# Substitutions in a minibinder against a hemerythrin-like protein

A helical glutamine stood out in the target site, touched by both of the minibinder's first two helices. The target was a hemerythrin-like domain-containing protein from Micrococcales, and the binder was 82 residues long. All structures and effects on binding described here were computed, and none was measured.

Target sequence: MTTTAGEPQTKLDAEIEAERLTVLRRRRAELLGAINELERALAAPIPGGPLAWVQRVSAALLQLSGDFRDHVELTEGPDGLYGAVIRSTPRLTHQVEKLTQDHATLTELMSDLLTLVGQAAGSFARGESMSDDLDDVRERGTALIAALVRHRQRGSDLMYEGYSVDMGGQD

Starting binder: MDLKELAEELMILLFFFEFAKKNNDEESEEVKKELRKHYKQFKKDYEELDEEDKREVRDMLSHKGFNPSIFEEMIEEEKKKE

The two are predicted to dock like this:
């Protein structure tokens, strides 16, 4: 009977991976919080005050966009998690590529929605009414949220397959 | 950096700057807080461009109807907060 002797390198690698996973869990929680706030803002009625509605949606969408950019950097950046997954578990390369394509698609959807909300906000600043655009904002925002939730599920599946960790818990 | 993507980011900032400037309530302050984060990132990316690329970004904004003077106004407002 023999005892495995790879402890020094394995211990350092485990500490590095644990730190990476801790950061990922925090960023995913922040991103989920931003998704939920946008959902609440979009679902709110526009009663007598479309200005307040647009203000809340704007803040939520701007925060979501920033949090998503941070998520992309954490996953696709130079020392990002996606590269680490491919190096340790190459059979997951296709899943990483799909998640990366999701990022490009979601970035474009967010940019388009930010543009639409910004145009509506500009109209209110000029004293114009753009109520039809607000319904379009709600519809597009709802679609964006659905796509983000699916992307989050794919990310959870990747982490389970690559690291045997459950990222889809209470979040 | 894709120049189209950068121009779209600036256009978004300008839309929300105009909106946030007209209000001083708590929701406007949250919009302004998020705008400062985005502006920092935009400034970092934009200032790394050479003058030809900067001009192309501004031309894209002009094609979409944005007046470059609004960009200068945004910069002046940020300086006043210092």
């Amino acid at each position: 009977m023999t005892t495995t002797a790879g402890e020094p390198q394995t211990k350092l690698d485990a500490e590095i991976e644990a730190e990476r996973l801790t950061v990922l869990r925090r960023r995913r929680a922040e991103l989920l919080g931003a998704i939920n706030e946008l959902e609440r803002a979009l679902a709110a009625p526009i009663p007598g005050g479309p200005l307040a509605w647009v203000q809340r949606v704007s803040a939520a969408l701007l925060q979501l966009s920033g949090d998503f950019r941070d998520h992309v950097e954490l996953t696709e950046g130079p020392d990002g998690l996606y590269g680490a997954v491919i190096r340790s578990t190459p059979r997951l390369t296709h899943q990483v590529e799909k998640l990366t394509q999701d990022h490009a698609t979601l970035t474009e959807l967010m940019s388009d929605l930010l543009t639409l909300v910004g145009q509506a906000a500009g109209s209110f600043a000029r004293g114009e009414s753009m109520s039809d655009d607000l319904d379009d904002v709600r519809e597009r925002g709802t679609a964006l949220i659905a796509a983000l939730v699916r992307h989050r599920q794919r990310g959870s599946d990747l982490m389970y397959e690559g690291y045997s960790v459950d990222m889809g818990g209470q979040d | 950096m894709d120049l189209k993507e950068l121009a779209e980011e600036l256009m978004i900032l300008l839309f929300f700057f105009e909106f946030a400037k007209k209000n001083n309530d708590e929701e406007s302050e949250e919009v302004k807080k998020e705008l400062r984060k985005h502006y920092k990132q935009f400034k970092k990316d934009y200032e790394e461009l050479d003058e030809e690329d900067k001009r192309e970004v501004r031309d894209m904004l002009s094609h979409k109807g944005f007046n470059p003077s609004i960009f200068e106004e945004m910069i002046e407002e940020e300086k006043k907060k210092e």

That glutamine, Gln55, shared a target helix with Ala59, Leu62 and Arg69, while Leu114 through Ala125 formed the other side of the site. Binder helix 1 presented Ile12, Phe15, Phe16 and Phe19, and helix 2 ran from the target's Gln55 toward Arg69. Each mutant was made from, and compared with, the best design so far, called the incumbent.

## M11K/E30D/E34D

M11K/E30D/E34D came out far behind in the prediction. Binder Glu30 had rested on target Ala59, and Glu34 on Leu62 and Gln63, while Met11 had no steady partner. The mutant could not be placed reliably. The shorter aspartates may have lacked reach, but no substitution was isolated.

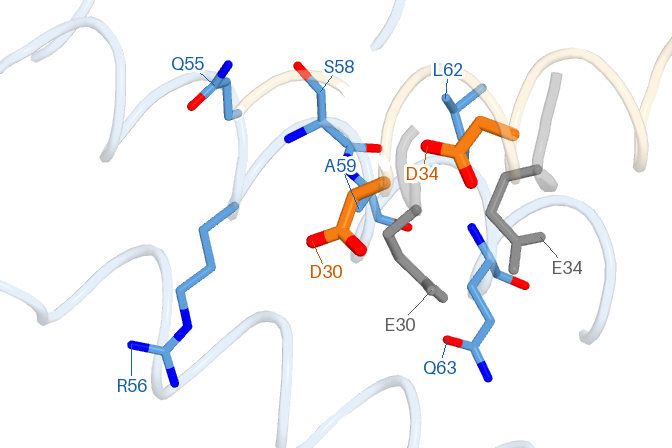
E34D and E30D overlaid on the incumbent's pose near target Ala59, Leu62 and Gln63, with old side chains gray, new ones orange and target residues blue. Here and below, any dashes link polar atoms that lie close in one sampled model; the discussion ignores those that don't recur across predictions.

## E34T

E34T was predicted to bind much more weakly. Glutamate's packing against target Leu62 and Gln63 gave way to an uncertain binding mode. Threonine is short and branches near the backbone, so it may have cost both reach and helix stability.

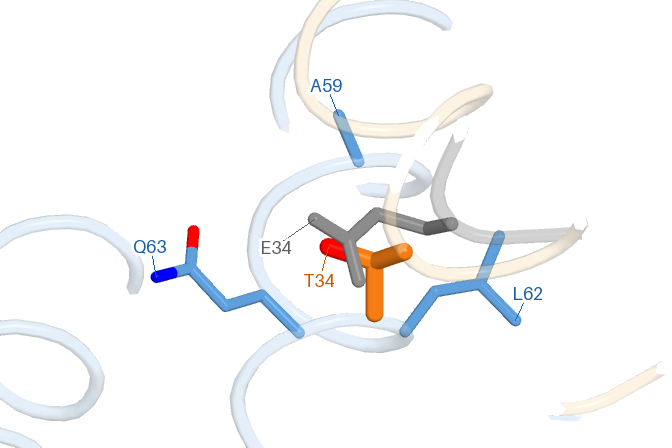
E34T overlaid on the incumbent's pose beside target Ala59, Leu62 and Gln63.

## F16H/E27P/V31L

F16H/E27P/V31L underperformed badly in silico, with no dependable complex. Binder Phe16 had bridged the target helices, touching Ser58, Leu62, Leu114, Val117 and Gly118, while Glu27 and Val31 met Gln55. A polar histidine in that largely nonpolar patch, or a proline in helix 2, could have been responsible.

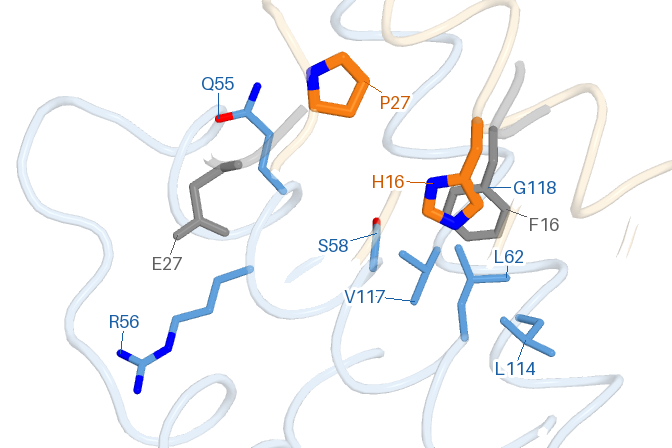
F16H and E27P on the incumbent's pose, with target Gln55, Leu62, Leu114 and Val117.

## E34Q

E34Q came out ahead in the prediction and became the incumbent. Gln34 lay against target Leu62 and Gln63, as glutamate had. Elsewhere, binder Lys22 gained a hydrogen bond to the Ala125 backbone, and Ser28 lost one to Gln55. Glutamine keeps glutamate's length without its charge, which plausibly suited these uncharged neighbors.

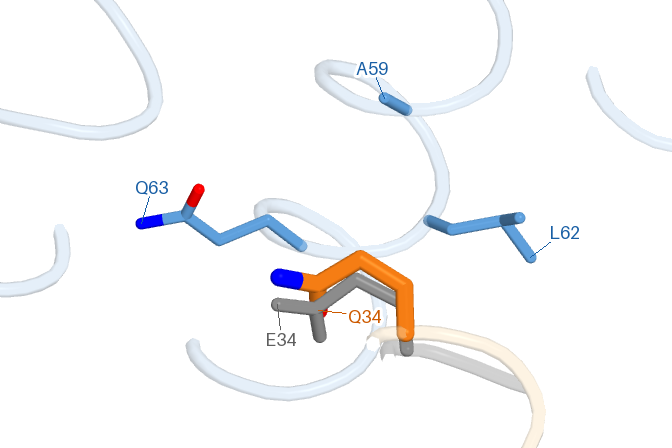
E34Q beside target Ala59, Leu62 and Gln63.

## N23S

N23S left predicted binding about the same and was not kept. Both side chains at this loop position only grazed target Gln55. Binder Asp25 lost a hydrogen bond to that glutamine, apparently at little cost.

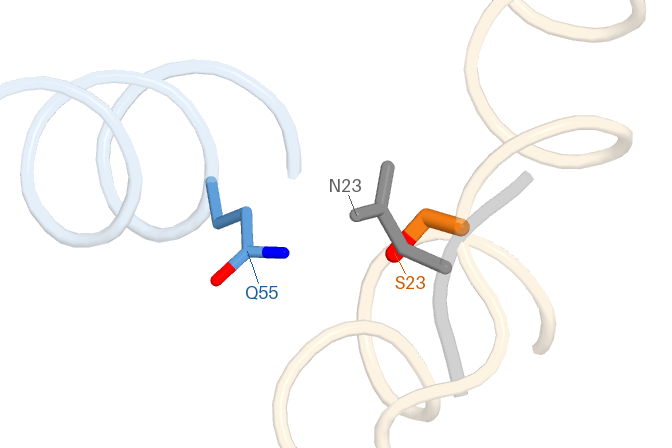
N23S near target Gln55.

## E18L

E18L was expected to be a far weaker binder. Glu18, on helix 1, had only brushed target Ala125, yet the mutant had no reliable placement. The contacts did not explain the loss.

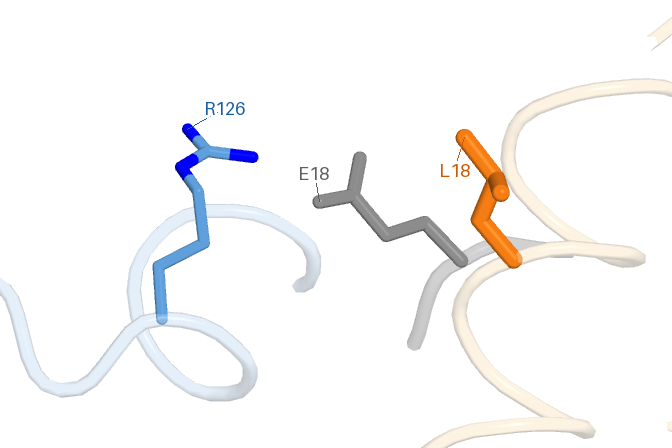
E18L overlaid on the incumbent's pose near target Arg126.

## E27T/S28K/E30R

The prediction put E27T/S28K/E30R far behind, with its binding mode unresolved. Binder Glu27 had touched target Gln55, Ser28 had skimmed it, and Glu30 had met Ala59. The substitutions made this stretch of helix 2 much more positive, perhaps unfavorably so near target Arg56.

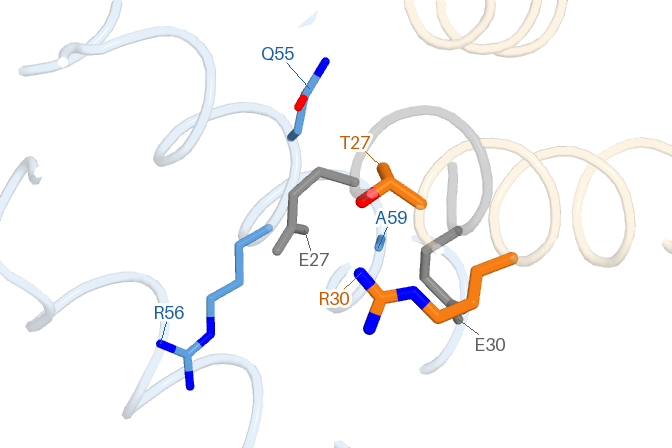
E30R and E27T with target Gln55, Arg56 and Ala59.

## F19Y/K22D/E30T

F19Y/K22D/E30T was predicted to bind far more weakly. Binder Phe19 had nestled against target Leu51, Gln55 and Ala121, Lys22 had bonded to the Ala125 backbone, and Glu30 had covered Ala59. No convincing complex remained. Aspartate cannot replace lysine as a hydrogen-bond donor, one possible cause among the three changes.

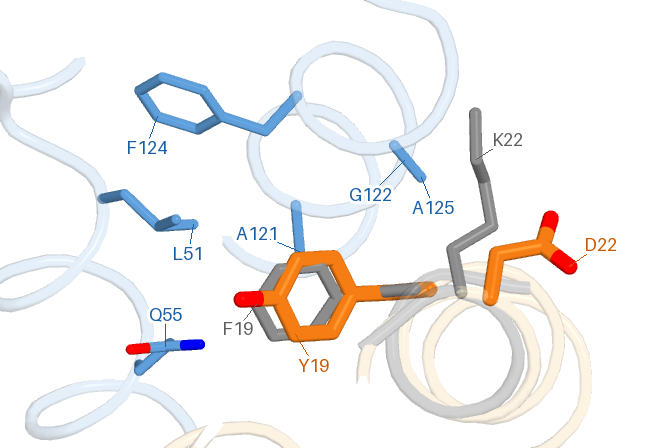
F19Y and K22D on the incumbent's pose, with target Leu51, Gln55, Ala121 and Ala125.

## E18S

In silico, E18S underperformed by a wide margin and could not be positioned with confidence. A small polar residue had now fared like a nonpolar one. Since Glu18 hardly reached the target, its length or charge may have mattered within the binder itself.

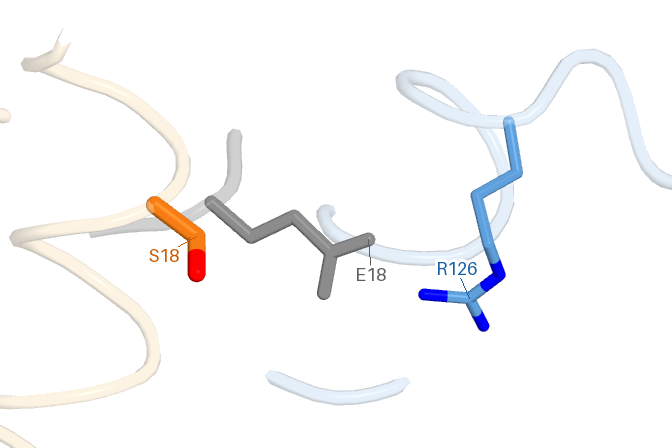
E18S overlaid on the incumbent's pose near target Arg126.

## F16I/F19N/K22F

F16I/F19N/K22F finished far behind in the prediction, without a trustworthy pose. It removed the binder's aromatic rings from target Leu62 and Ala121, along with the amine near Ala125. Lost nonpolar packing was a plausible cause, though the individual effects could not be separated.

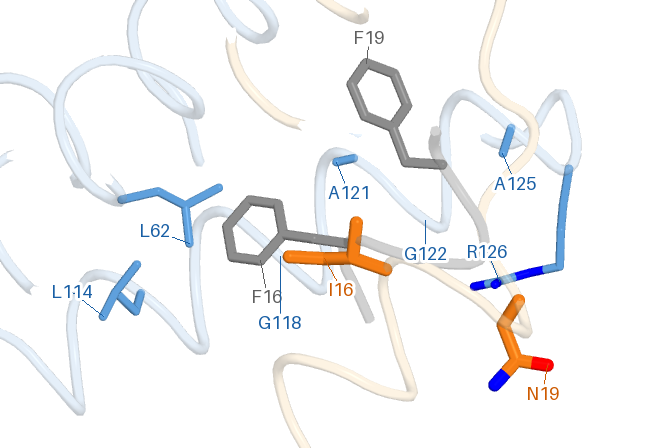
F16I and F19N on the incumbent's pose, with target Leu62, Leu114, Gly118 and Ala121.

## E30W

Predicted binding was much weaker with E30W. Binder Glu30 had lain against target Ala59, whereas the mutant found no well-defined position. The bulky indole may not have fitted where the two helices approached each other.

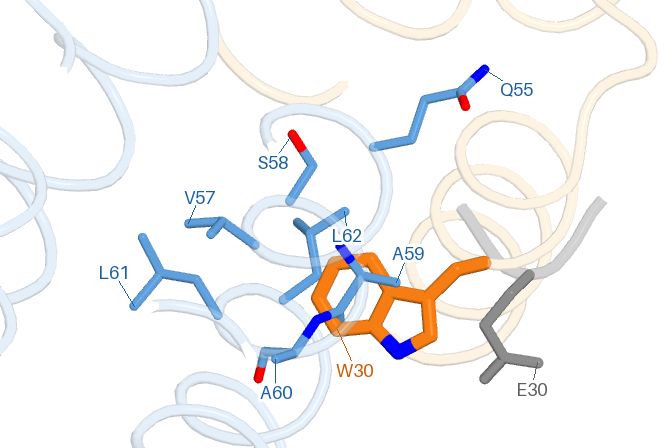
E30W overlaid on the incumbent's pose near target Gln55, Ala59 and Leu62.

## F15M/E30D/Q34F

F15M/E30D/Q34F underperformed heavily in silico, and its placement was uncertain. Binder Phe15 had covered target Gly118 and Gln119, while Glu30 and Gln34 had lined Ala59, Leu62 and Gln63. Shortening one helix 2 side chain and enlarging another may have spoiled that fit.

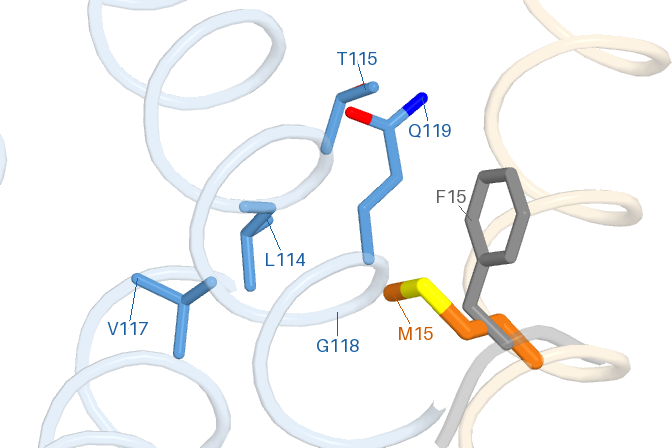
F15M on the incumbent's pose, with target Thr115, Gly118 and Gln119.

## F15G/F19V/K37R

F15G/F19V/K37R was predicted to bind far more tightly and became the incumbent, retaining Gln34. Binder Lys37 had made no steady contact. Arg37 formed salt bridges with target Asp67 and Asp70, lay against Gly66, and hydrogen-bonded to the backbones of Gln63 and Gly66. Its broad guanidinium group can engage several acceptors at once, which probably suited this acidic patch.

On helix 1, Val19 kept contact with target Gln55 and Ala121, traded Leu51 for Val54, and made a backbone hydrogen bond to Gln55. Gly15 only skimmed Gly118, Ala121 and Gly122. Smaller side chains may have let the helix settle differently, but no single substitution could be credited.

Elsewhere, binder Ile12 reached target Thr115, Lys22 reached Leu51, and Asn23 bonded to Gln55. Binder Glu9 lost its salt bridge to Arg69, and Asp25 its hydrogen bond to Gln55.

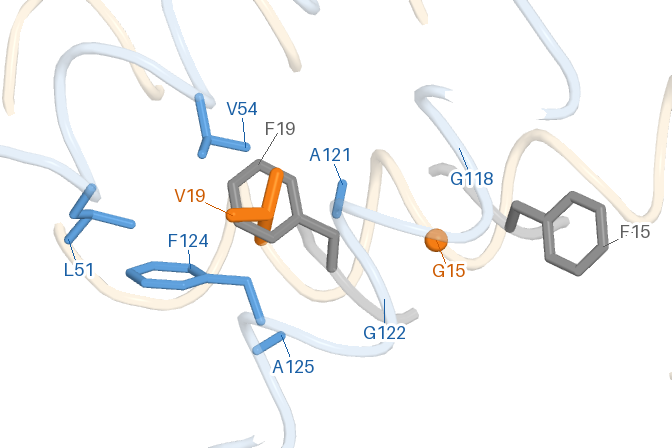
F19V and F15G with target Leu51, Val54, Gly118, Ala121 and Gly122.

## D25S/S28A/F71Y

D25S/S28A/F71Y was expected to be a much weaker binder and gave no credible complex. Binder Asp25 and Ser28 had only grazed target Gln55, and Phe71, on helix 4, had no steady target partner. Such sparse contacts left the result unexplained.

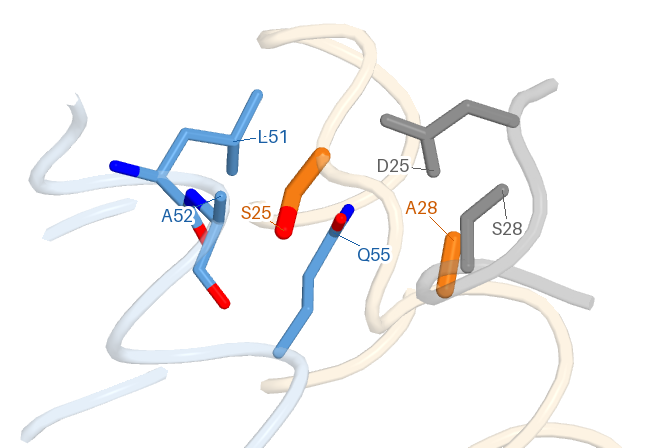
D25S and S28A on the incumbent's pose, with target Leu51, Ala52 and Gln55.

## V31L

V31L came out behind in the prediction. Leu31 kept valine's contacts with target Gln55 and Ala59 and added Ser58. Binder Gln34 also reached Ala59, but Asp45 lost a salt bridge with Arg69. The larger side chain may have nudged helix 2, gaining local packing at the expense of a distant ion pair.

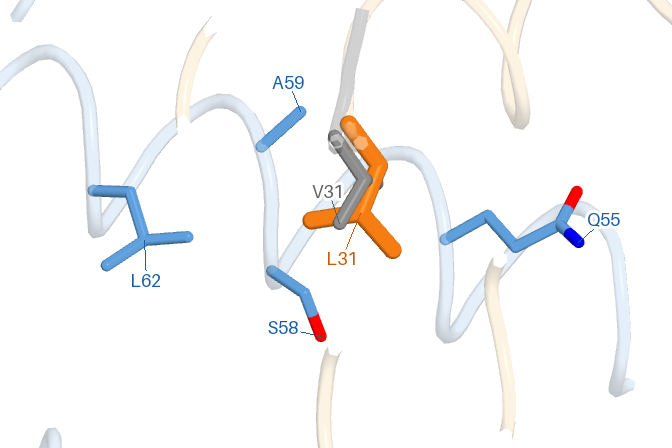
V31L among target Gln55, Ser58, Ala59 and Leu62.

## Q34N

Q34N underperformed severely in silico. Glutamine had reached target Leu62 and Gln63, while the asparagine mutant had no reliable pose. The same amide on a shorter side chain was not enough, which suggested, as threonine had, that length mattered here.

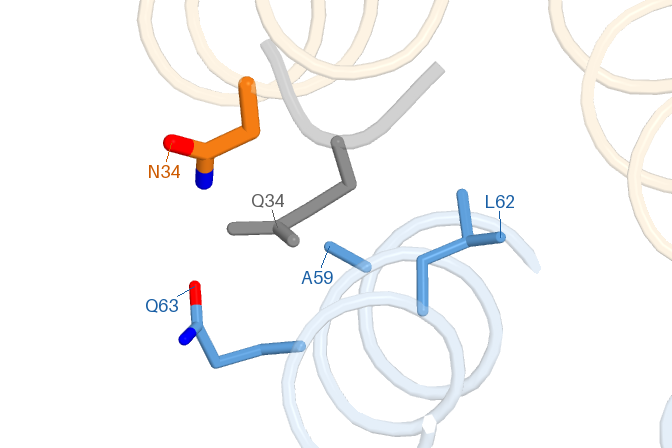
Q34N beside target Ala59, Leu62 and Gln63.

## E8R/E18Q/Q41W

E8R/E18Q/Q41W came out about level in the prediction and was not carried forward. Binder Arg8 hydrogen-bonded to target Ser111, where Glu8 had lacked a partner. Trp41 added Gly66 to the existing Arg69 contact, and Gln18 remained peripheral. Binder Met11 gained Thr115 and Gln119, but Phe16 gave up Leu114, Val117 and Gly118 while picking up Ala59. Gains and losses may have canceled.

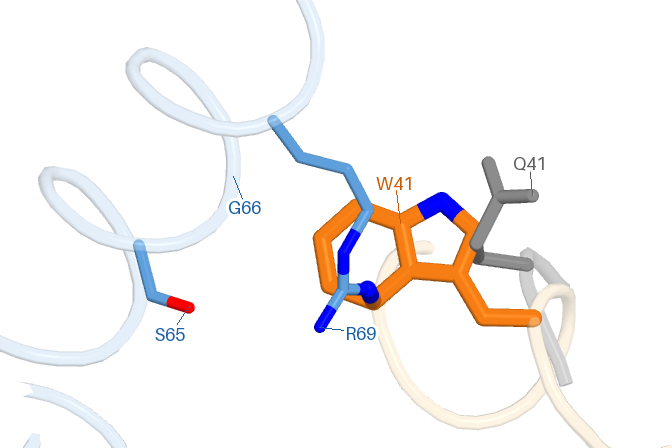
Q41W with target Ser65, Gly66 and Arg69.

## The final design: F15G/F19V/E34Q/K37R

The best design carried F15G/F19V/E34Q/K37R. It had a confidently modelled interface and was predicted to bind far more tightly than the starting binder.

Final sequence: MDLKELAEELMILLGFFEVAKKNNDEESEEVKKQLRRHYKQFKKDYEELDEEDKREVRDMLSHKGFNPSIFEEMIEEEKKKE

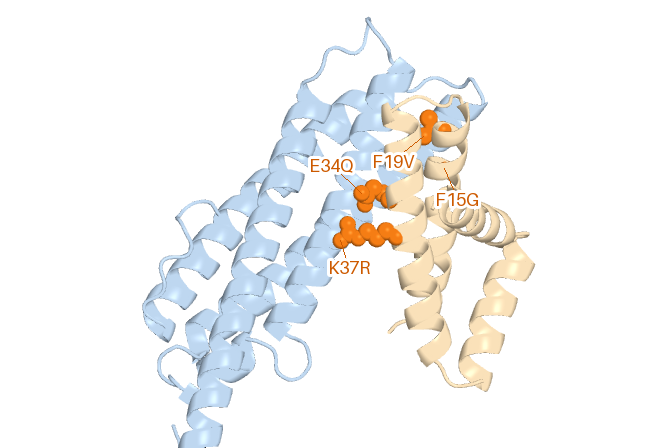
The whole final complex, with the target pale blue, the binder pale orange and side chains that differ from the start as orange spheres.

## What this target wants from a binder

On binder helix 1, the predictions favored Phe16 spanning target Leu62 and Leu114, and Lys22 reaching the Ala125 backbone, although neither was varied alone. Small residues at positions 15 and 19 were favored as a set with Arg37, which engaged target Asp67 and Asp70 from helix 2.

Along helix 2, they favored compact valine at position 31, against target Gln55 and Ala59, and long, neutral glutamine at 34, against Leu62 and Gln63. Binder Leu35 and His38 completed the packing around Leu62, while Gln41 and Asp45 met Arg69.

The predictions argued against shorter side chains at binder position 34, tryptophan at 30 and leucine at 31. They also disfavored leucine or serine in place of Glu18, despite its marginal contact, whereas glutamine there was tolerated alongside other substitutions. Additional contacts did not reliably improve predicted binding when existing ones were lost in exchange.